Client: What chemical problem does this site on CutA, the cation tolerance protein from Idiomarina, pose for a nanobody?

Consultant: Its largely helical surface mixes an exposed tryptophan with amides, histidines and charged groups. A binder must cover the greasy parts while compensating polar groups for the water they lose. Every structure here is computed, and every effect on binding is a judgment from a model's scoring of the interface, not a measurement.

Client: The target sequence is: MTTPIRMVYTTTDDGEVADRLAKTMIERRLAACVKIVPKVSSYYRWEDKVQCDSEYWLVIKTHHWQVANLKQFISEQHNYDSPEFIVTEIVDGLESYLDWVEVQTKP

The starting nanobody is: EVQLVESGGGLVQPGGSLRLSCAASGRTSGINTMGWFRQAPGKGRELVASIDKDGRDTYYPDSVEGRFTISRDNAKRMVYLQMNSLRAEDTAVYYCAANEYPYDGPPEIYWGQGTQVTVSS

Modelled complex:
């Protein structure tokens, strides 16, 4: 059992980019809610060396109807060439909250 | 600017199958998500299947999961809904819908005219 609601995750190293992406996603109804979590430590391998960067983590709630548009938006407007874009299903939640997410992401 | 034309509806017995088709024309390059909605008499429109542009993300509500399958052929600009094991409660007008990328504001949904599906003994 799953709902049509989706969590989407992306990251950026630039707080102004994070804010601009979040505001625009809401304005264009690509998302119902975007949380920005500052100062996350990102460990990864790049050019065969372990890196640690401080980033902003964007936690996005949307409807599956908008996921493809959101993917295009992030790929075009993100400051990274290959940004994180990961989608997970939401299997359950408070009905009123899930309904609210759906309403906010309707055109 | 975008036109959607459904076909394949009709009368079918319970347990039967139908395949709906939706042909998209016009400026379709900005269309990312497509799907099928249905509306039974006296009810609102209900999403029954959706599919993203590359065919990887699909959604079905519990009422149709396992019985309905959406598929997409981007080269032909077609979306299909295979409906198996049909039940009387599947009787409705079925609409194809397309969700356009929002360049300057909220996205625009395009709707077809609808095709009737009737499941009756």
């Amino acid at each position: 059992m799953t709902t049509p609601i989706r969590m989407v995750y992306t990251t950026t190293d630039d707080g102004e980019v994070a804010d601009r992406l979040a505001k625009t996603m809401i304005e264009r109804r690509l998302a119902a809610c975007v949380k920005i979590v500052p100062k996350v430590s990102s460990y990864y391998r790049w050019e065969d060396k372990v890196q640690c960067d401080s980033e902003y983590w964007l936690v996005i709630k949307t409807h599956h109807w908008q996921v493809a548009n959101l993917k295009q938006f992030i790929s075009e407007q993100h400051n990274y060439d290959s940004p994180e874009f990961i989608v997970t299903e939401i299997v359950d939640g408070l009905e009123s909250y899930l309904d609210w997410v759906e309403v906010q992401t309707k055109p | 600017e975008v036109q959607l034309v459904e076909s394949g509806g009709g009368l079918v017995q319970p347990g039967g199958s139908l395949r709906l088709s939706c042909a998209a024309s016009g400026r379709t390059s900005g269309i990312n998500t497509m799907g099928w909605f249905r509306q039974a008499p006296g009810k609102g429109r209900e999403l029954v299947a959706s599919i993203d542009k590359d065919g990887r993300d699909t959604y079905y509500p519990d009422s149709v999961e396992g019985r309905f399958t959406i598929s997409r052929d981007n080269a032909k600009r077609m979306v299909y809904l295979q409906m198996n094991s049909l039940r009387a409660e599947d009787t409705a007008v079925y609409y194809c819908a397309a969700n356009e990328y929002p360049y300057d504001g909220p996205p625009e949904i395009y709707w077809g005219q609808g095709t009737q599906v009737t499941v009756s003994s």

Numbering is sequential along each chain, with no antibody scheme, and residues are the binder's unless marked as the target's. How does N32->H/P107->F/I109->L fare?

Consultant: Predicted affinity falls. In CDR3, F107 gains a backbone hydrogen bond to target R28 and broader packing, while L109 keeps isoleucine's contacts. In CDR1, H32 loses the hydrogen bond to target N69, a possible cost that the mutant doesn't isolate.

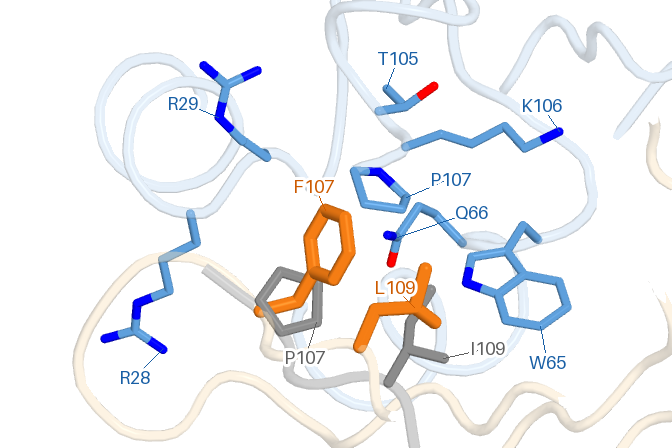
P107->F/I109->L near target R28, W65 and P107, with old side chains gray, new ones orange and target residues blue. Here and below, any dashes link polar atoms that lie close in one sampled model; some don't hold up in repeat predictions, and the text doesn't count them.

Client: What about Y59->W, in CDR2?

Consultant: The score is essentially level. Tryptophan covers target T3, P4 and H64 just as tyrosine does, so the larger ring seems to add little. The start remains the running best.

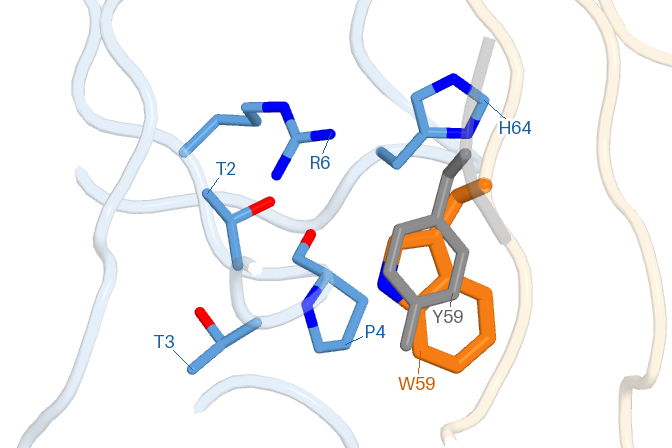
Y59->W beside target T3, P4 and H64.

Client: And G35->N/D57->E/P107->R?

Consultant: A large predicted loss, with no reliable docking. Originally, G35 grazes target W65 and D57 forms a salt bridge with target R6. Asparagine may crowd the tryptophan, or the longer acid may misplace its charge.

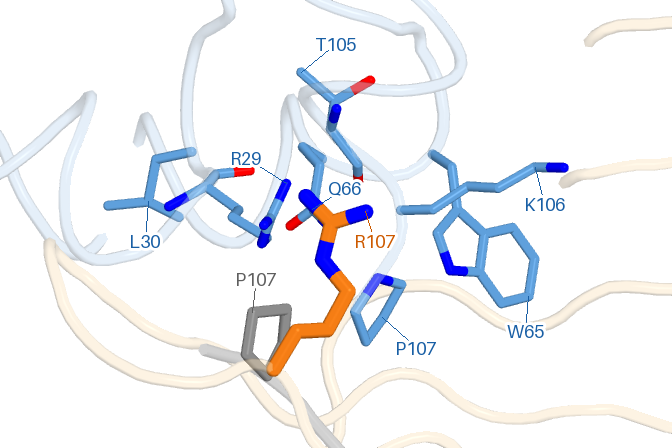
P107->R overlaid on the earlier pose, near target R29, Q66 and K106.

Client: What does T33->V/S50->M/P107->L/I109->N do?

Consultant: It is far inferior by the score, and its placement is uncertain. The T33 and S50 hydroxyls are lost, which plausibly costs their hydrogen bonds to the target's W65 backbone and H64, respectively. Asparagine also puts a polar group where I109 lies against target W65.

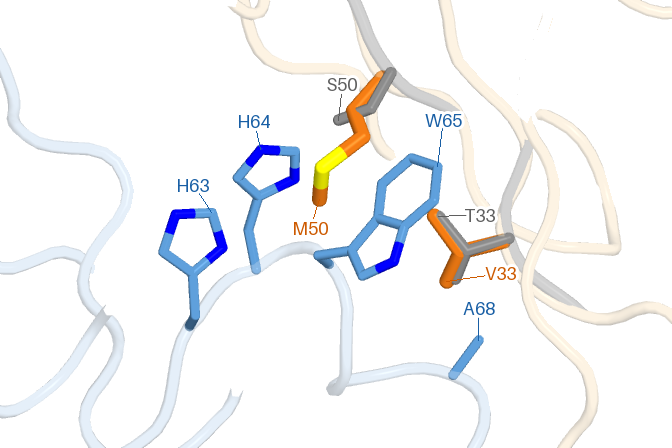
S50->M/T33->V overlaid on the earlier pose, near target H64 and W65.

Client: How about N32->G/T33->I/T58->S/Y101->W?

Consultant: Predicted affinity falls steeply, leaving no trustworthy pose. Glycine lacks the amide with which N32 bonds to target N69 and Q72, isoleucine lacks T33's hydroxyl, and tryptophan enlarges a ring already resting on the target's helix. Any could contribute.

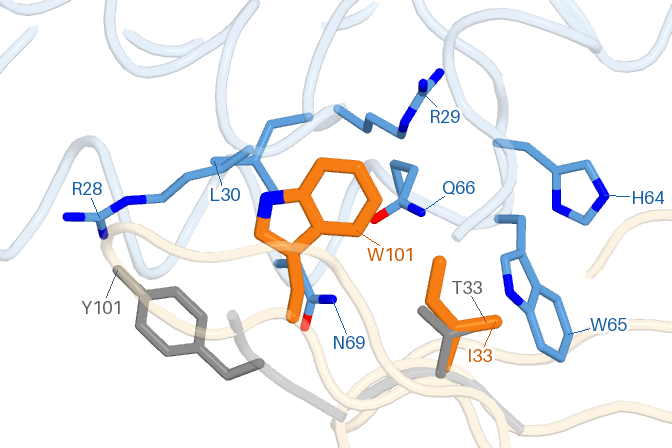
Y101->W/T33->I overlaid on the earlier pose, near target R28, W65 and N69.

Client: Y101->K/P106->G/I109->Y?

Consultant: This mutant scores far lower and has no dependable pose. Lysine replaces the ring lying on target N69, Q72 and F73, while glycine may loosen CDR3 where P106 meets target R29.

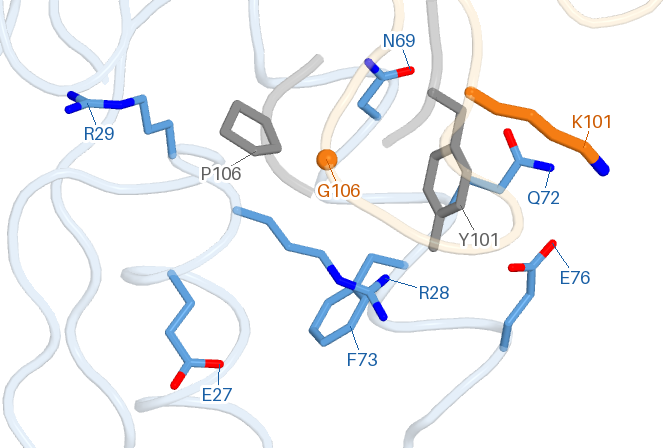
Y101->K/P106->G near target R29, Q72 and F73.

Client: And Y101->L/G105->Y/P106->E?

Consultant: Predicted affinity hardly moves. L101 still covers target N69 and F73, Y105 makes a backbone hydrogen bond to target R28, and E106 pairs with target R29. However, P102 stops packing against target R28 and L30, so gains and losses may cancel. The start stays.

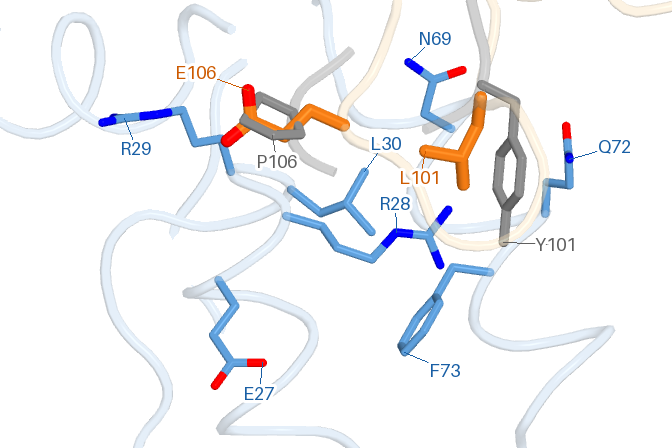
Y101->L/P106->E near target R28, R29 and F73.

Client: What comes of G35->S/Y101->H/Y103->E?

Consultant: A large predicted loss, without a credible pose. Serine adds bulk near target W65, and histidine offers target F73 a smaller, more polar partner. Y103 bonds to target R28 through its backbone, so an acidic side chain guarantees no salt bridge.

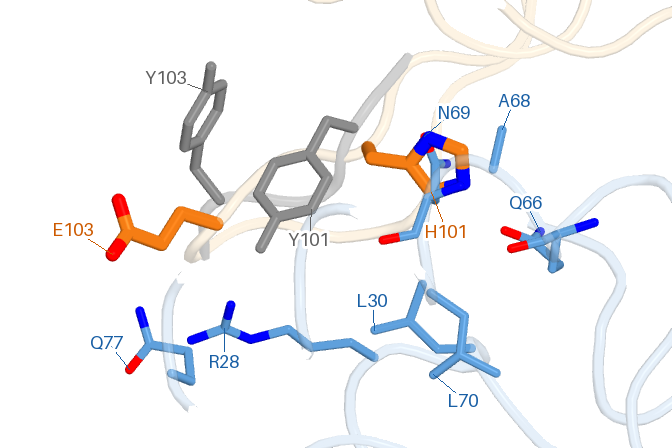
Y101->H/Y103->E overlaid on the earlier pose, near target R28 and N69.

Client: How does E100->A/P107->T/I109->V compare?

Consultant: It is superior by the score and becomes the running best. A100 keeps the backbone bond to target N69, suggesting the acid is dispensable. T107 hydrogen-bonds to target Q66 and the target's R28 backbone, while V109 retains its packing. Framework F37 and W111 also reach the target's tail, perhaps because the trimmed loop seats closer.

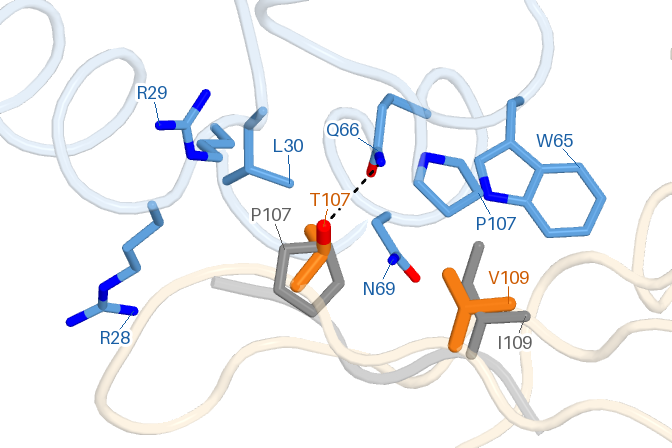
P107->T/I109->V near target R28, W65 and Q66.

Client: What about Y103->P on top of that?

Consultant: Predicted affinity falls, so the replacement is dropped. The backbone bonds from both 102 and 103 to target R28 disappear. Proline restricts the backbone, and in this version of the loop it probably disturbs their alignment.

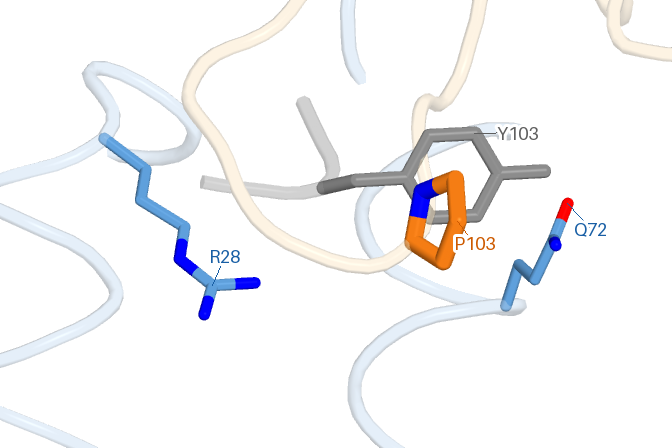
Y103->P near target R28 and Q72.

Client: And D54->S, in CDR2?

Consultant: A predicted gain, and the new running best. Neither residue touches the target consistently, and S50 actually loses its packing on target W65, so the contacts don't explain this result.

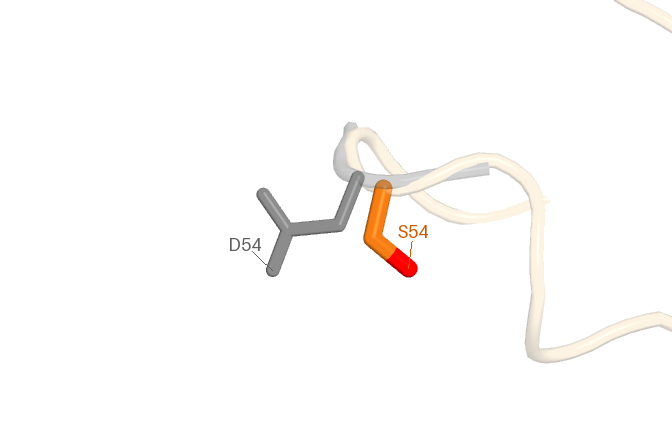
D54->S, with no target residue close enough to draw.

Client: How does N32->L/P102->L/Y103->P/T107->P fare?

Consultant: Predicted affinity rises, and all these replacements carry forward. L32 trades hydrogen bonds for packing on target A68 and Q72. P107 gives up threonine's bonds to lie on target L30 and N69, and Y101 gains a hydrogen bond to target E76. L102 only brushes target R28, but P103 now holds the backbone bond to it. Moving the proline along may suit the loop where adjacent prolines do not.

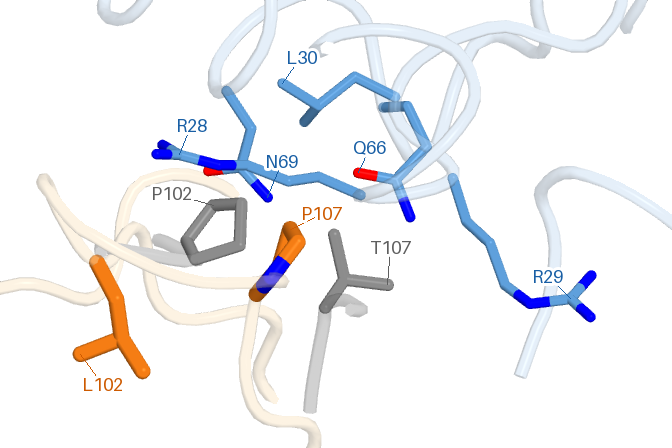
T107->P/P102->L near target R28, L30 and N69.

Client: What does L32->F/T33->I/N99->H give?

Consultant: A large predicted loss, with no settled pose. N99 hydrogen-bonds to the target's W65 backbone, Q66 and N69, a network histidine may not reproduce. The bulkier CDR1 residues could also crowd the helix.

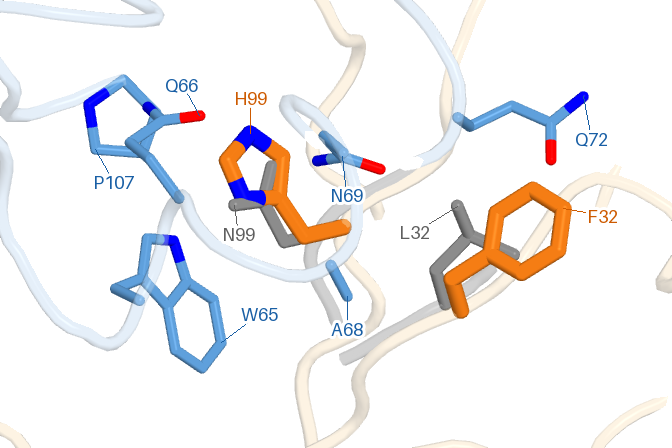
N99->H/L32->F near target W65, Q66, N69 and Q72.

Client: And L32->Y/S50->G/A100->I?

Consultant: By the score it is far inferior, and the docking is unreliable. Glycine cannot make S50's bond to target H64, while tyrosine and isoleucine may be too bulky beside target A68 and N69.

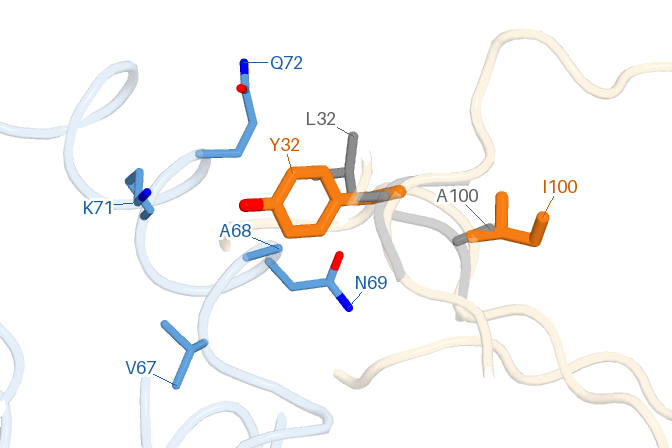
L32->Y/A100->I overlaid on the earlier pose, near target A68, N69 and Q72.

Client: What about P107->T alone?

Consultant: It is inferior by the score, so proline stays. Threonine touches target N69 but loses target L30, without recovering its earlier hydrogen bonds. P106 also leaves target R28. Threonine belongs to an earlier improvement, so the preference here may depend on the surrounding loop.

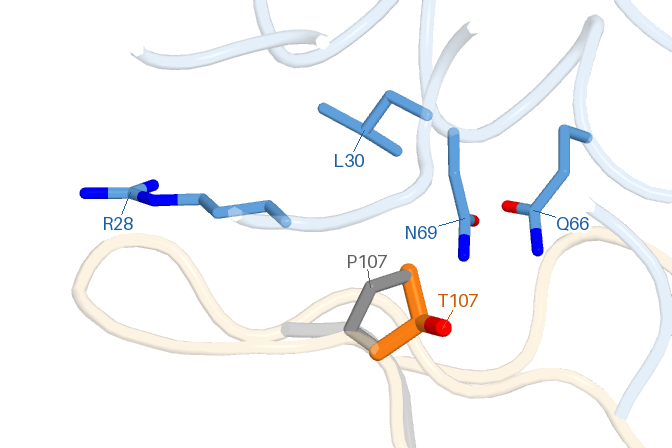
P107->T near target R28, L30 and N69.

Client: G35->K/Y59->F/Y101->D/D104->E?

Consultant: Predicted affinity drops sharply, and no pose is convincing. Aspartate would put a negative charge near target E76 in place of Y101's hydrogen bond and packing. Lysine would force a long, charged chain into the space by target W65. Either seems costly.

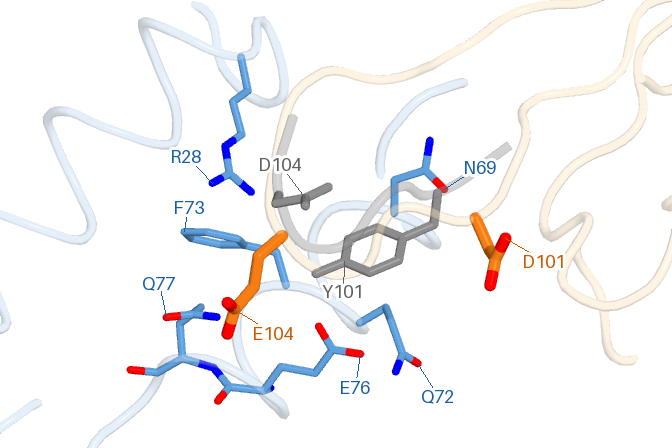
Y101->D/D104->E overlaid on the earlier pose, near target R28, F73 and E76.

Client: How about T33->S/N99->F/L102->I?

Consultant: The predicted loss is large. F99 packs against target W65 and P107 but forfeits all of asparagine's hydrogen bonds. S33 only skims target W65, A97 loses it, and I102 makes no lasting contact. Greasy contact seems a poor substitute for the amide, though the other replacements share suspicion.

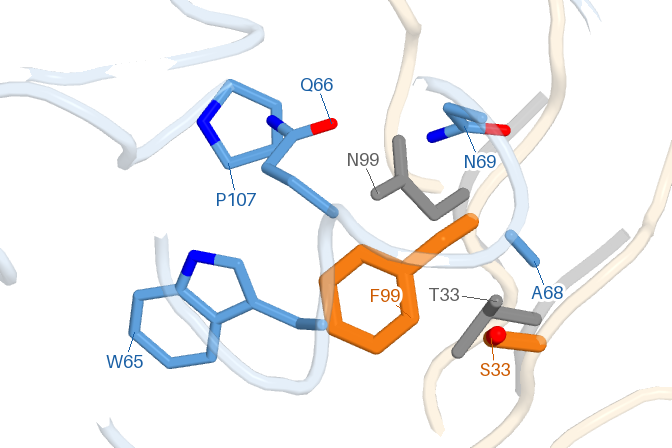
N99->F/T33->S near target W65, Q66 and N69.

Client: And Y59->N/A97->P/A100->S/L102->V?

Consultant: It ranks far lower by the score, with no reliable placement. Asparagine removes the ring covering target T3, P4 and H64, and proline may distort the base of CDR3, where A97 meets target W65.

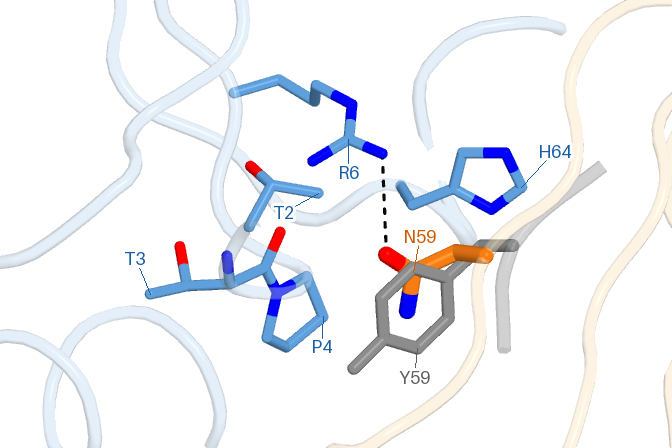
Y59->N near target T3, P4 and H64.

Client: What happens with T33->E/T58->W/Y101->N/P106->I?

Consultant: Predicted affinity falls heavily, and the pose is unresolved. Glutamate brings charge against target W65, asparagine probably cannot span Y101's patch from target N69 to E76, and isoleucine removes the rigid proline beside target R28. Their separate effects are unknown.

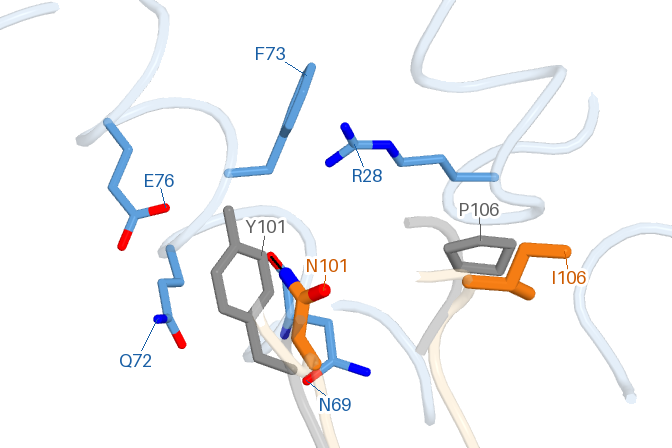
Y101->N/P106->I near target R28, F73 and E76.

Client: Which design is best overall?

Consultant: The one carrying N32->L/D54->S/E100->A/P102->L/Y103->P/I109->V. It is far superior to the start by the score, with a confidently modelled interface: EVQLVESGGGLVQPGGSLRLSCAASGRTSGILTMGWFRQAPGKGRELVASIDKSGRDTYYPDSVEGRFTISRDNAKRMVYLQMNSLRAEDTAVYYCAANAYLPDGPPEVYWGQGTQVTVSS

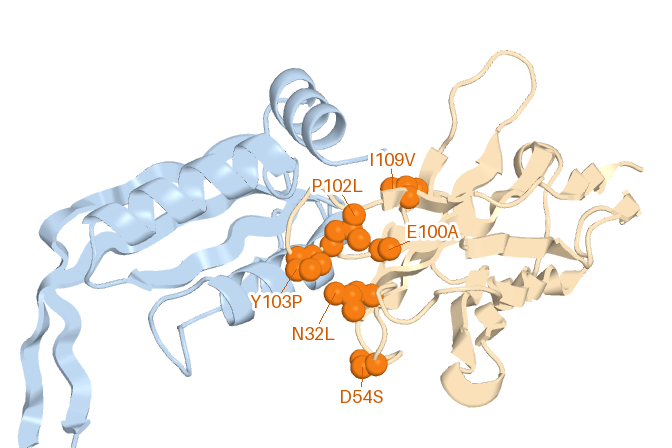
The whole final complex, target pale blue and binder pale orange, with side chains that differ from the start as orange spheres.

Client: So what does this target want?

Consultant: The predictions favor surrounding target W65 with T33, F37 and A97, leaving glycine at 35, and supplying precise polar partners: N99 for the target's W65 backbone, Q66 and N69, and S50 and D57 for target H64.

They also favor an aromatic ring at 59, where tyrosine and tryptophan score alike, and a sizeable hydrophobic residue at 101, where tyrosine both covers target F73 and bonds to target E76. L32 lies on the helix, while V109 and W111 meet the target's tail. CDR3 should offer its backbone to target R28, with prolines at 103 and 107 fitting the final loop.

Avoid adjacent prolines at 102 and 103. More tentatively, since these replacements appear only in combinations, avoid rings at 32 or 99, changes at 33, 35 or 50, and charged or small polar residues at 101.